# Side-chain replacements in a nanobody against a DUF2867 protein

The target was a DUF2867 domain-containing protein from Betaproteobacteria, possibly a single domain of it. Its binding site spanned helices, strands and loops, mixing hydrophobic side chains with polar and charged ones.

Target sequence: MLVERTVFLSCSPQKCFAEVQTPRLLLHIARPLVRFAPIEPKVLPERWEQKEYLVSVRIFGLLPMGRQWVNISGRDRSNEFGRFYVELRDNGRGTLMSKRDHLITIQASGQGCSYSDRVEVRAGLLTPLVWAFAWFFYRHRQRRWEHLVANGFAYGQP

Starting nanobody, numbered sequentially along its chain: EVQLVESGGGLVQAGGSLRLFCAASGFSVGIYSISWLRQAPGKRREWVALIRYDGTTKYADSVKDRFTISRDNAKNTVSLQMNSLKPEDTAIYFCARGKFGGYAESEEDAEYWGQGTQVTVSS

This is the structural model for those sequences.
Amino acid sequence: MLVERTVFLSCSPQKCFAEVQTPRLLLHIARPLVRFAPIEPKVLPERWEQKEYLVSVRIFGLLPMGRQWVNISGRDRSNEFGRFYVELRDNGRGTLMSKRDHLITIQASGQGCSYSDRVEVRAGLLTPLVWAFAWFFYRHRQRRWEHLVANGFAYGQP
Amino acid sequence: EVQLVESGGGLVQAGGSLRLFCAASGFSVGIYSISWLRQAPGKRREWVALIRYDGTTKYADSVKDRFTISRDNAKNTVSLQMNSLKPEDTAIYFCARGKFGGYAESEEDAEYWGQGTQVTVSS
Repeated sequence: MLVERTVFLSCSPQKCFAEVQTPRLLLHIARPLVRFAPIEPKVLPERWEQKEYLVSVRIFGLLPMGRQWVNISGRDRSNEFGRFYVELRDNGRGTLMSKRDHLITIQASGQGCSYSDRVEVRAGLLTPLVWAFAWFFYRHRQRRWEHLVANGFAYGQP
Repeated sequence: EVQLVESGGGLVQAGGSLRLFCAASGFSVGIYSISWLRQAPGKRREWVALIRYDGTTKYADSVKDRFTISRDNAKNTVSLQMNSLKPEDTAIYFCARGKFGGYAESEEDAEYWGQGTQVTVSS
């Protein structure tokens, strides 16, 4: 099942691209709804590398939702579109999901950028429930993105 | 096709200045980390300076405060302003591009190189 949502961010596409490549951003925009903790490696890097990361997942920091692999890759499509246009893909799986394929698209738009989340999830018989949570979660993430951009990337604020 | 073409090299006296240019084609310099490296005769290629896609810069200690890397997104070029040049700065200077999404720290992150431009500093 598919979740897709696009938001305008009032920051440069280069800034958006730099921030989205950090675990810091992931942890910030997921809070307080979802909390990730590193399992392997035991410490997340300052910036994602092209390798797999195993994290534990908790809803509201309390309800364990198992483990997930994070597998990040990217593609520059700017030449195809004649403007800043990049894709970041996080395709993985976990305890509850046989497939989580997350495509982030960042493109130049007006005085800022257009940020899009496209997520395909499969969880067997649980797929509709996981999809409903994902629908809400990616809306939450994008609201936190907007707030972060509006406050000048002040990660210290809740 | 990804290409990097260096220019602006030449002969200069010690204490002089020179500005190198790296013209990029087949990609936008605003999306990648771009580095300058140099290779003196009989020596290994060494890293000199870099500029990341977010505009942050880093310099080797041997050139810090003398060299300035900058980027022009409209011209799709990266330049290296070299001041207070010393005979030790004599080398072939290369422009290099890092991998997509990479946050470069050194030359080990580079995927593509230009052919280089000769800089000769006479005493």

All structures and binding outcomes were predicted by computer rather than measured. Each step made replacements in the template, the best design up to that point.

## Step 1: I31→V and Y103→D

Were the binder to take on I31→V in CDR1 and Y103→D in CDR3, binding was predicted to stay about the same. Valine kept isoleucine's contacts with target D76 and F84 and added F17 and V86. Aspartate exchanged tyrosine's packing against target R47 for a salt bridge, while binder Y32 lost its hydrogen bond to target D76. Gains and losses may have cancelled, and the template was unchanged.

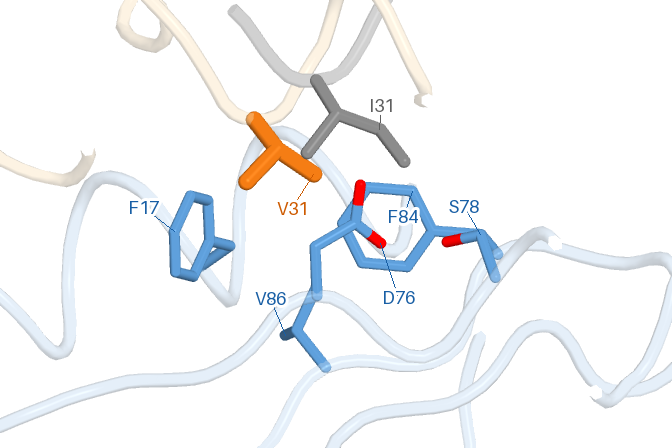
I31→V, with the old side chain gray, the new one orange, and target F17, D76, F84 and V86 blue. These views use one predicted model apiece and draw its polar contacts as dashes; some don't hold up in repeat predictions, and the text doesn't count them.

## Step 2: I31→A and Y103→E

The variant with I31→A and Y103→E probably bound worse, according to the prediction. It could not be placed reliably on the target. Alanine may have been too short to cover target D76 and F84, but glutamate also removed the ring that lay against target R47. Neither was kept.

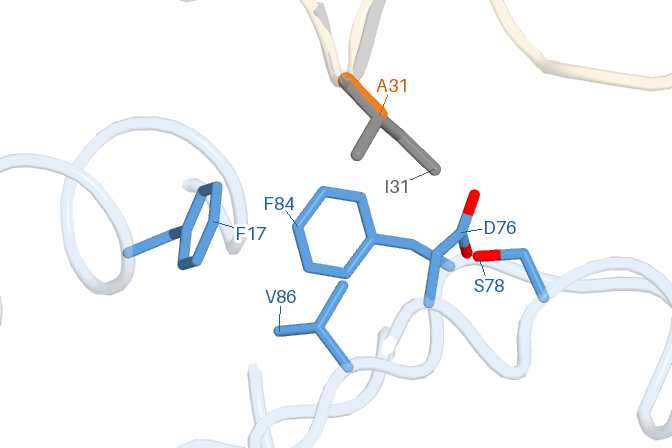
I31→A, overlaid on the template's pose, near target F17, D76, F84 and V86.

## Step 3: G101→T

G101→T in CDR3 seemed to help predicted binding. Glycine had only grazed target F17 and Q21, and threonine merely brushed Q50 and G74, so local contacts did not explain the gain. The binder shifted, however: its S28 reached target Q14 and F84, and its Y103 left target R47 for a backbone hydrogen bond with Q21. Threonine allows less backbone freedom than glycine and may have reshaped the loop. This variant became the template.

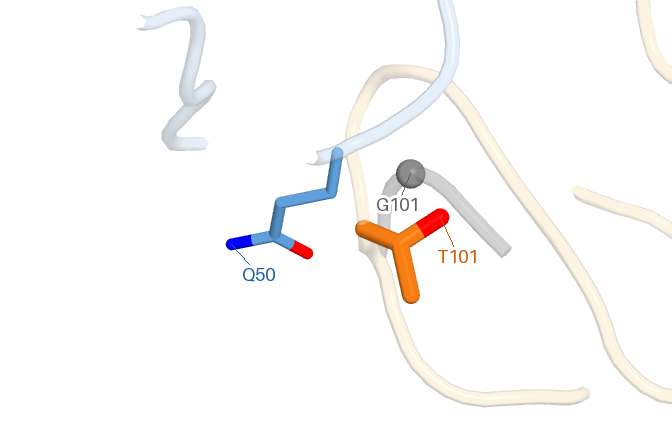
G101→T near target Q50, with the earlier binder overlaid on the variant's pose.

## Step 4: G30→L and Y32→M

With G30→L and Y32→M in CDR1, the modelled interface was likely far worse than the template's. Binder G30 had scarcely met target Q14, whereas Y32 had both packed against and hydrogen-bonded to target D76. Methionine lacks the hydroxyl for that bond, and leucine may have crowded the loop. No dependable arrangement emerged, and both were discarded.

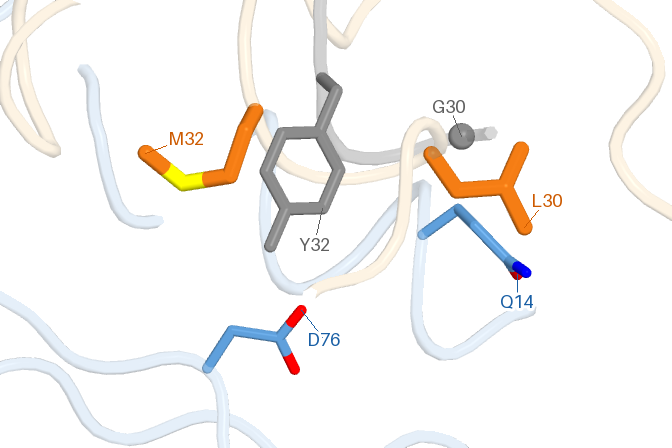
G30→L and Y32→M beside target Q14 and D76.

## Step 5: S28→W and G102→K

Set against the template, the variant with S28→W in CDR1 and G102→K in CDR3 was superior in predicted binding. Serine had contacted target Q14 and F84. In a shifted pose, tryptophan lay against target S78, G82 and R83 and hydrogen-bonded to N79, a patch plausibly suited to a broad ring bearing a hydrogen-bond donor.

Binder position 102 lost its backbone hydrogen bond to target Q21, and lysine found no lasting partner. The contacts pointed toward tryptophan, but neither replacement was made alone. Both entered the template.

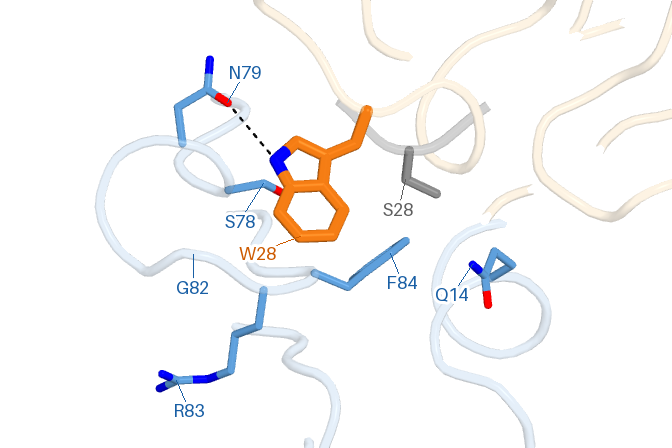
S28→W among target Q14, S78, N79, G82, R83 and F84.

## Step 6: D54→S and Y103→R

Were the binder to adopt D54→S in CDR2 and Y103→R, the expected result would be a large loss of binding. D54 had rested on target A18, and Y103 had packed against and hydrogen-bonded to target R47. Arginine may have been repelled by that positive charge, although the complex was too uncertain to show this and serine could also have contributed. The template stood.

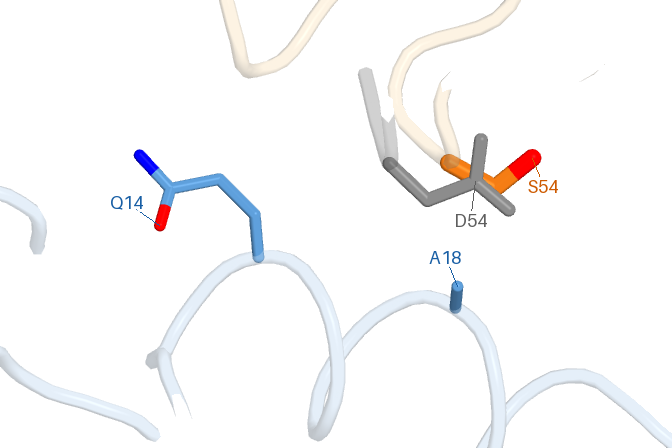
D54→S beside target Q14 and A18.

## Step 7: Y53→H and D54→R

The variant carrying Y53→H and D54→R in CDR2 probably bound far worse, as modelled. Binder Y53 had covered target F17 and A18 and hydrogen-bonded to Q21, with binder D54 also touching A18. A smaller ring and a reversed charge left no convincing fit to this helix, and the pair was dropped.

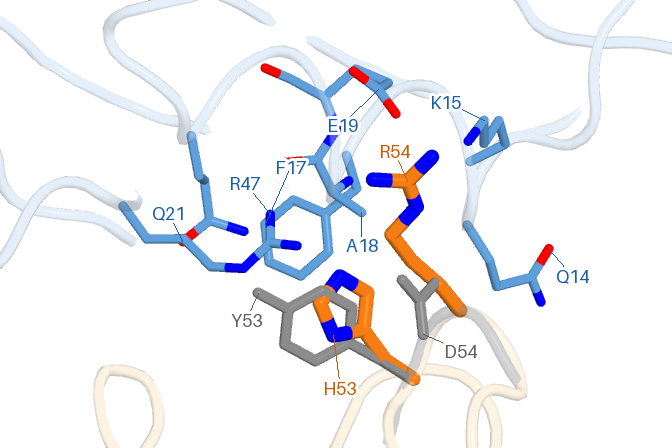
Y53→H and D54→R, overlaid on the template's pose, near target F17, A18, Q21 and R47.

## Step 8: Y53→H

Y53→H alone seemed to hurt predicted binding severely. The binder again lacked a reliable placement, even with D54 intact. Histidine is aromatic, but shorter and more polar than tyrosine, and perhaps could not both cover target F17 and reach Q21. It was not retained.

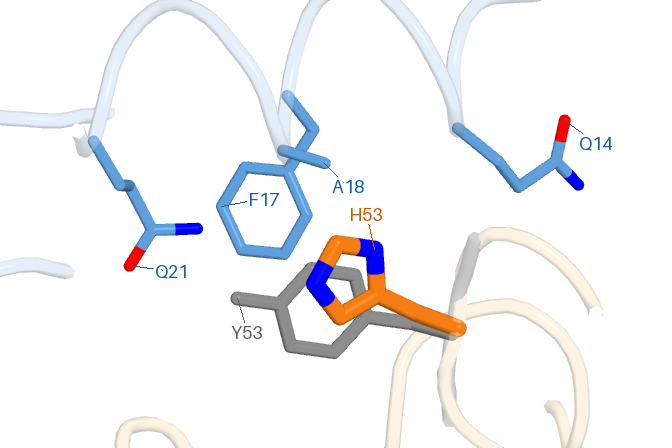
Y53→H, overlaid on the template's pose, facing target Q14, F17, A18 and Q21.

## Step 9: Y53→T

For Y53→T, the computed interface was likely much poorer than the template's. No new contacts could be assigned. Threonine kept a hydroxyl, but held it close to the backbone, presumably too far from target Q21, and offered no ring for F17 and A18. Tyrosine stayed.

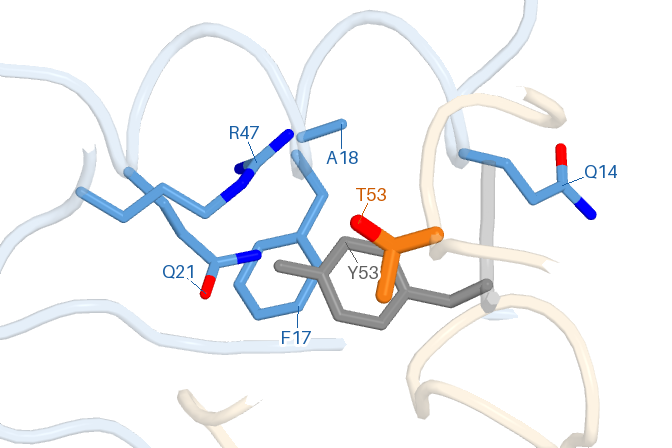
Y53→T near target F17, A18, Q21 and R47.

## Step 10: Y53→I

Compared with the template, the Y53→I variant was inferior in predicted binding. Isoleucine packed against target Q14 and F17 but gave up A18 and the hydrogen bond to Q21. The penalty was milder than with histidine or threonine, suggesting that hydrophobic packing supplied part of tyrosine's contribution. The replacement was set aside.

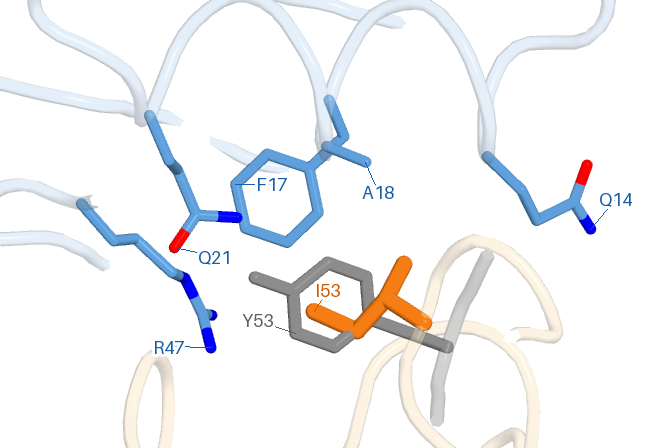
Y53→I near target Q14, F17, A18 and Q21.

## Step 11: I31→V

Were the binder to take on I31→V alone, the predicted result would be a large improvement in binding. Isoleucine had touched target D76, F84 and V86; valine, one carbon smaller, kept D76 and F84. It may have fitted more easily, but the contacts did not explain so large a gain.

In step 1, the same replacement had come with Y103→D and on a different template, either of which might have hidden its benefit. This time valine was carried forward.

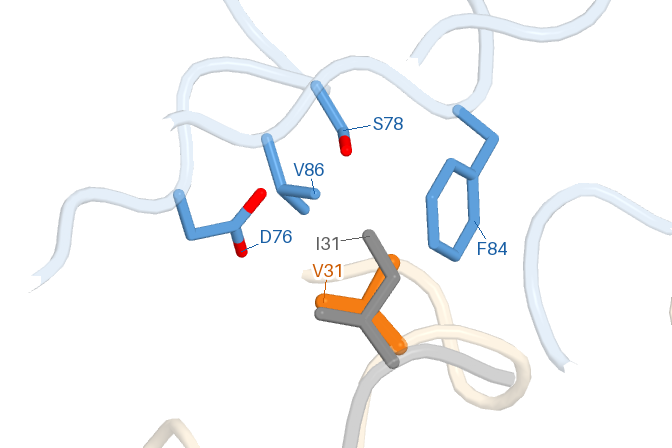
I31→V beside target D76, S78, F84 and V86.

## Step 12: Y32→R

The Y32→R variant probably bound far worse, by the computed comparison. Tyrosine had packed against and hydrogen-bonded to target D76. Arginine could in principle pair with that aspartate, yet no credible pose resulted. The shape of the ring and the placement of its hydroxyl apparently mattered more than opposite charge, and Y32 remained.

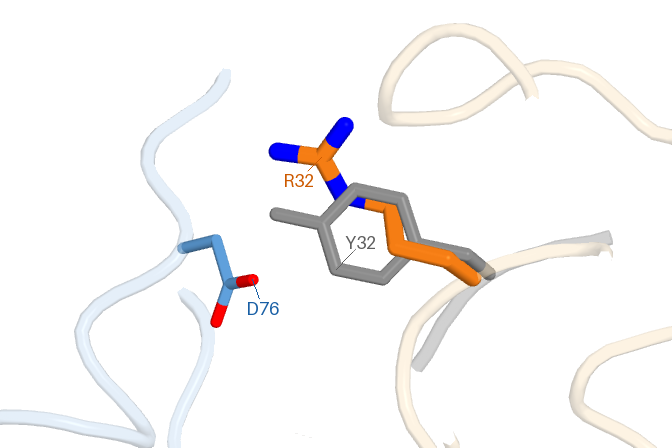
Y32→R beside target D76.

## Step 13: Y53→N and D54→E

Together, Y53→N and D54→E seemed to weaken predicted binding greatly. In this template, Y53 had packed against target F17 and A18 and hydrogen-bonded to both Q21 and R47. Asparagine lacked that reach, while glutamate lengthened the side chain next to target A18. The variant's position was uncertain, the two effects were inseparable, and neither was adopted.

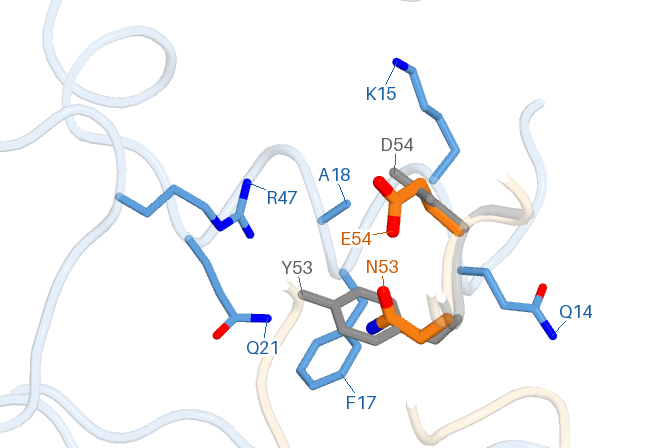
Y53→N and D54→E, overlaid on the template's pose, near target F17, A18, Q21 and R47.

## Step 14: W28→E

With W28→E, the predicted interface likely fell far below the template's. Tryptophan had spread across target S78, G82 and R83 and hydrogen-bonded to N79, whereas glutamate yielded no trustworthy complex. A negative charge near R83 seemed a poor substitute for the ring's surface, and tryptophan was kept.

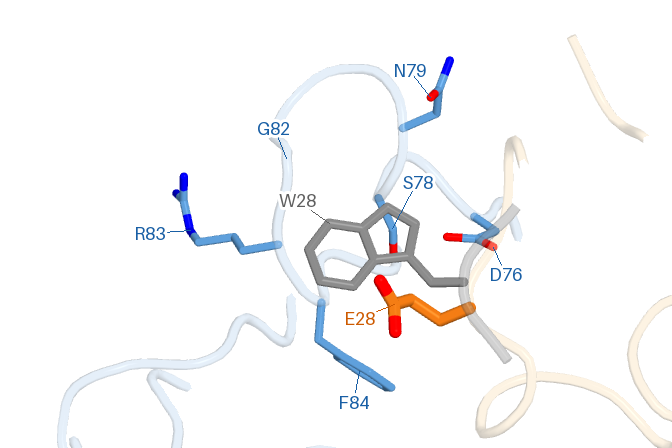
W28→E among target S78, N79, G82 and R83.

## Step 15: W28→A and D54→A

Weighed against the template, the variant with W28→A and D54→A was far inferior in modelled binding. It removed the ring that met target S78, N79, G82 and R83 and trimmed the side chain on target A18, leaving the pose unresolved. This agreed with step 14, although D54→A might have shared the cost. Both were rejected.

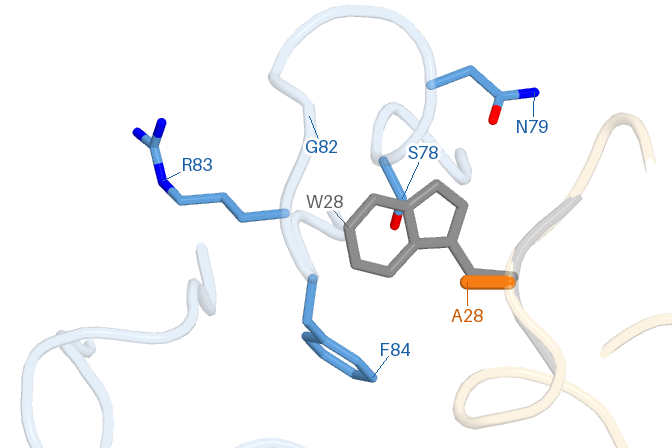
W28→A, overlaid on the template's pose, near target S78, N79, G82 and R83.

## S28→W, I31→V, G101→T and G102→K combined

The best design carried these four replacements and was predicted to bind far better than the start, with moderate confidence in its interface.

Final sequence: EVQLVESGGGLVQAGGSLRLFCAASGFWVGVYSISWLRQAPGKRREWVALIRYDGTTKYADSVKDRFTISRDNAKNTVSLQMNSLKPEDTAIYFCARGKFTKYAESEEDAEYWGQGTQVTVSS

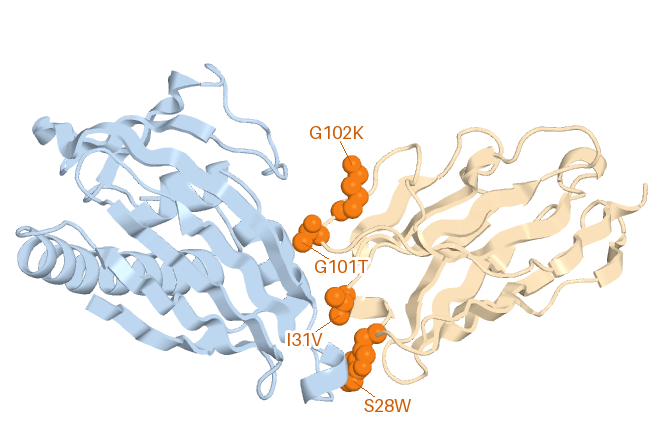
The whole complex, with the target pale blue, the binder pale orange, and side chains differing from the start as orange spheres.

## What the target wanted from a binder

The predictions favored aromatic side chains that could also hydrogen-bond: binder W28 on target S78, N79, G82 and R83, binder Y32 on target D76, and binder Y53 on target F17, A18, Q21 and R47. They also favored a compact valine at binder position 31, against target D76 and F84, and threonine over glycine at 101, beside target F17.

Binder F100, never varied, covered target F17, G74, R75, D76 and V86. Binder D54 met target A18 and binder Y103 met target R47, but both were changed only in pairs, leaving their requirements less certain.

The predictions disfavored giving up the native ring size at binder position 53 or the rings at 28 and 32, even for a seemingly complementary charge, and, more tentatively, placing a positive side chain opposite target R47.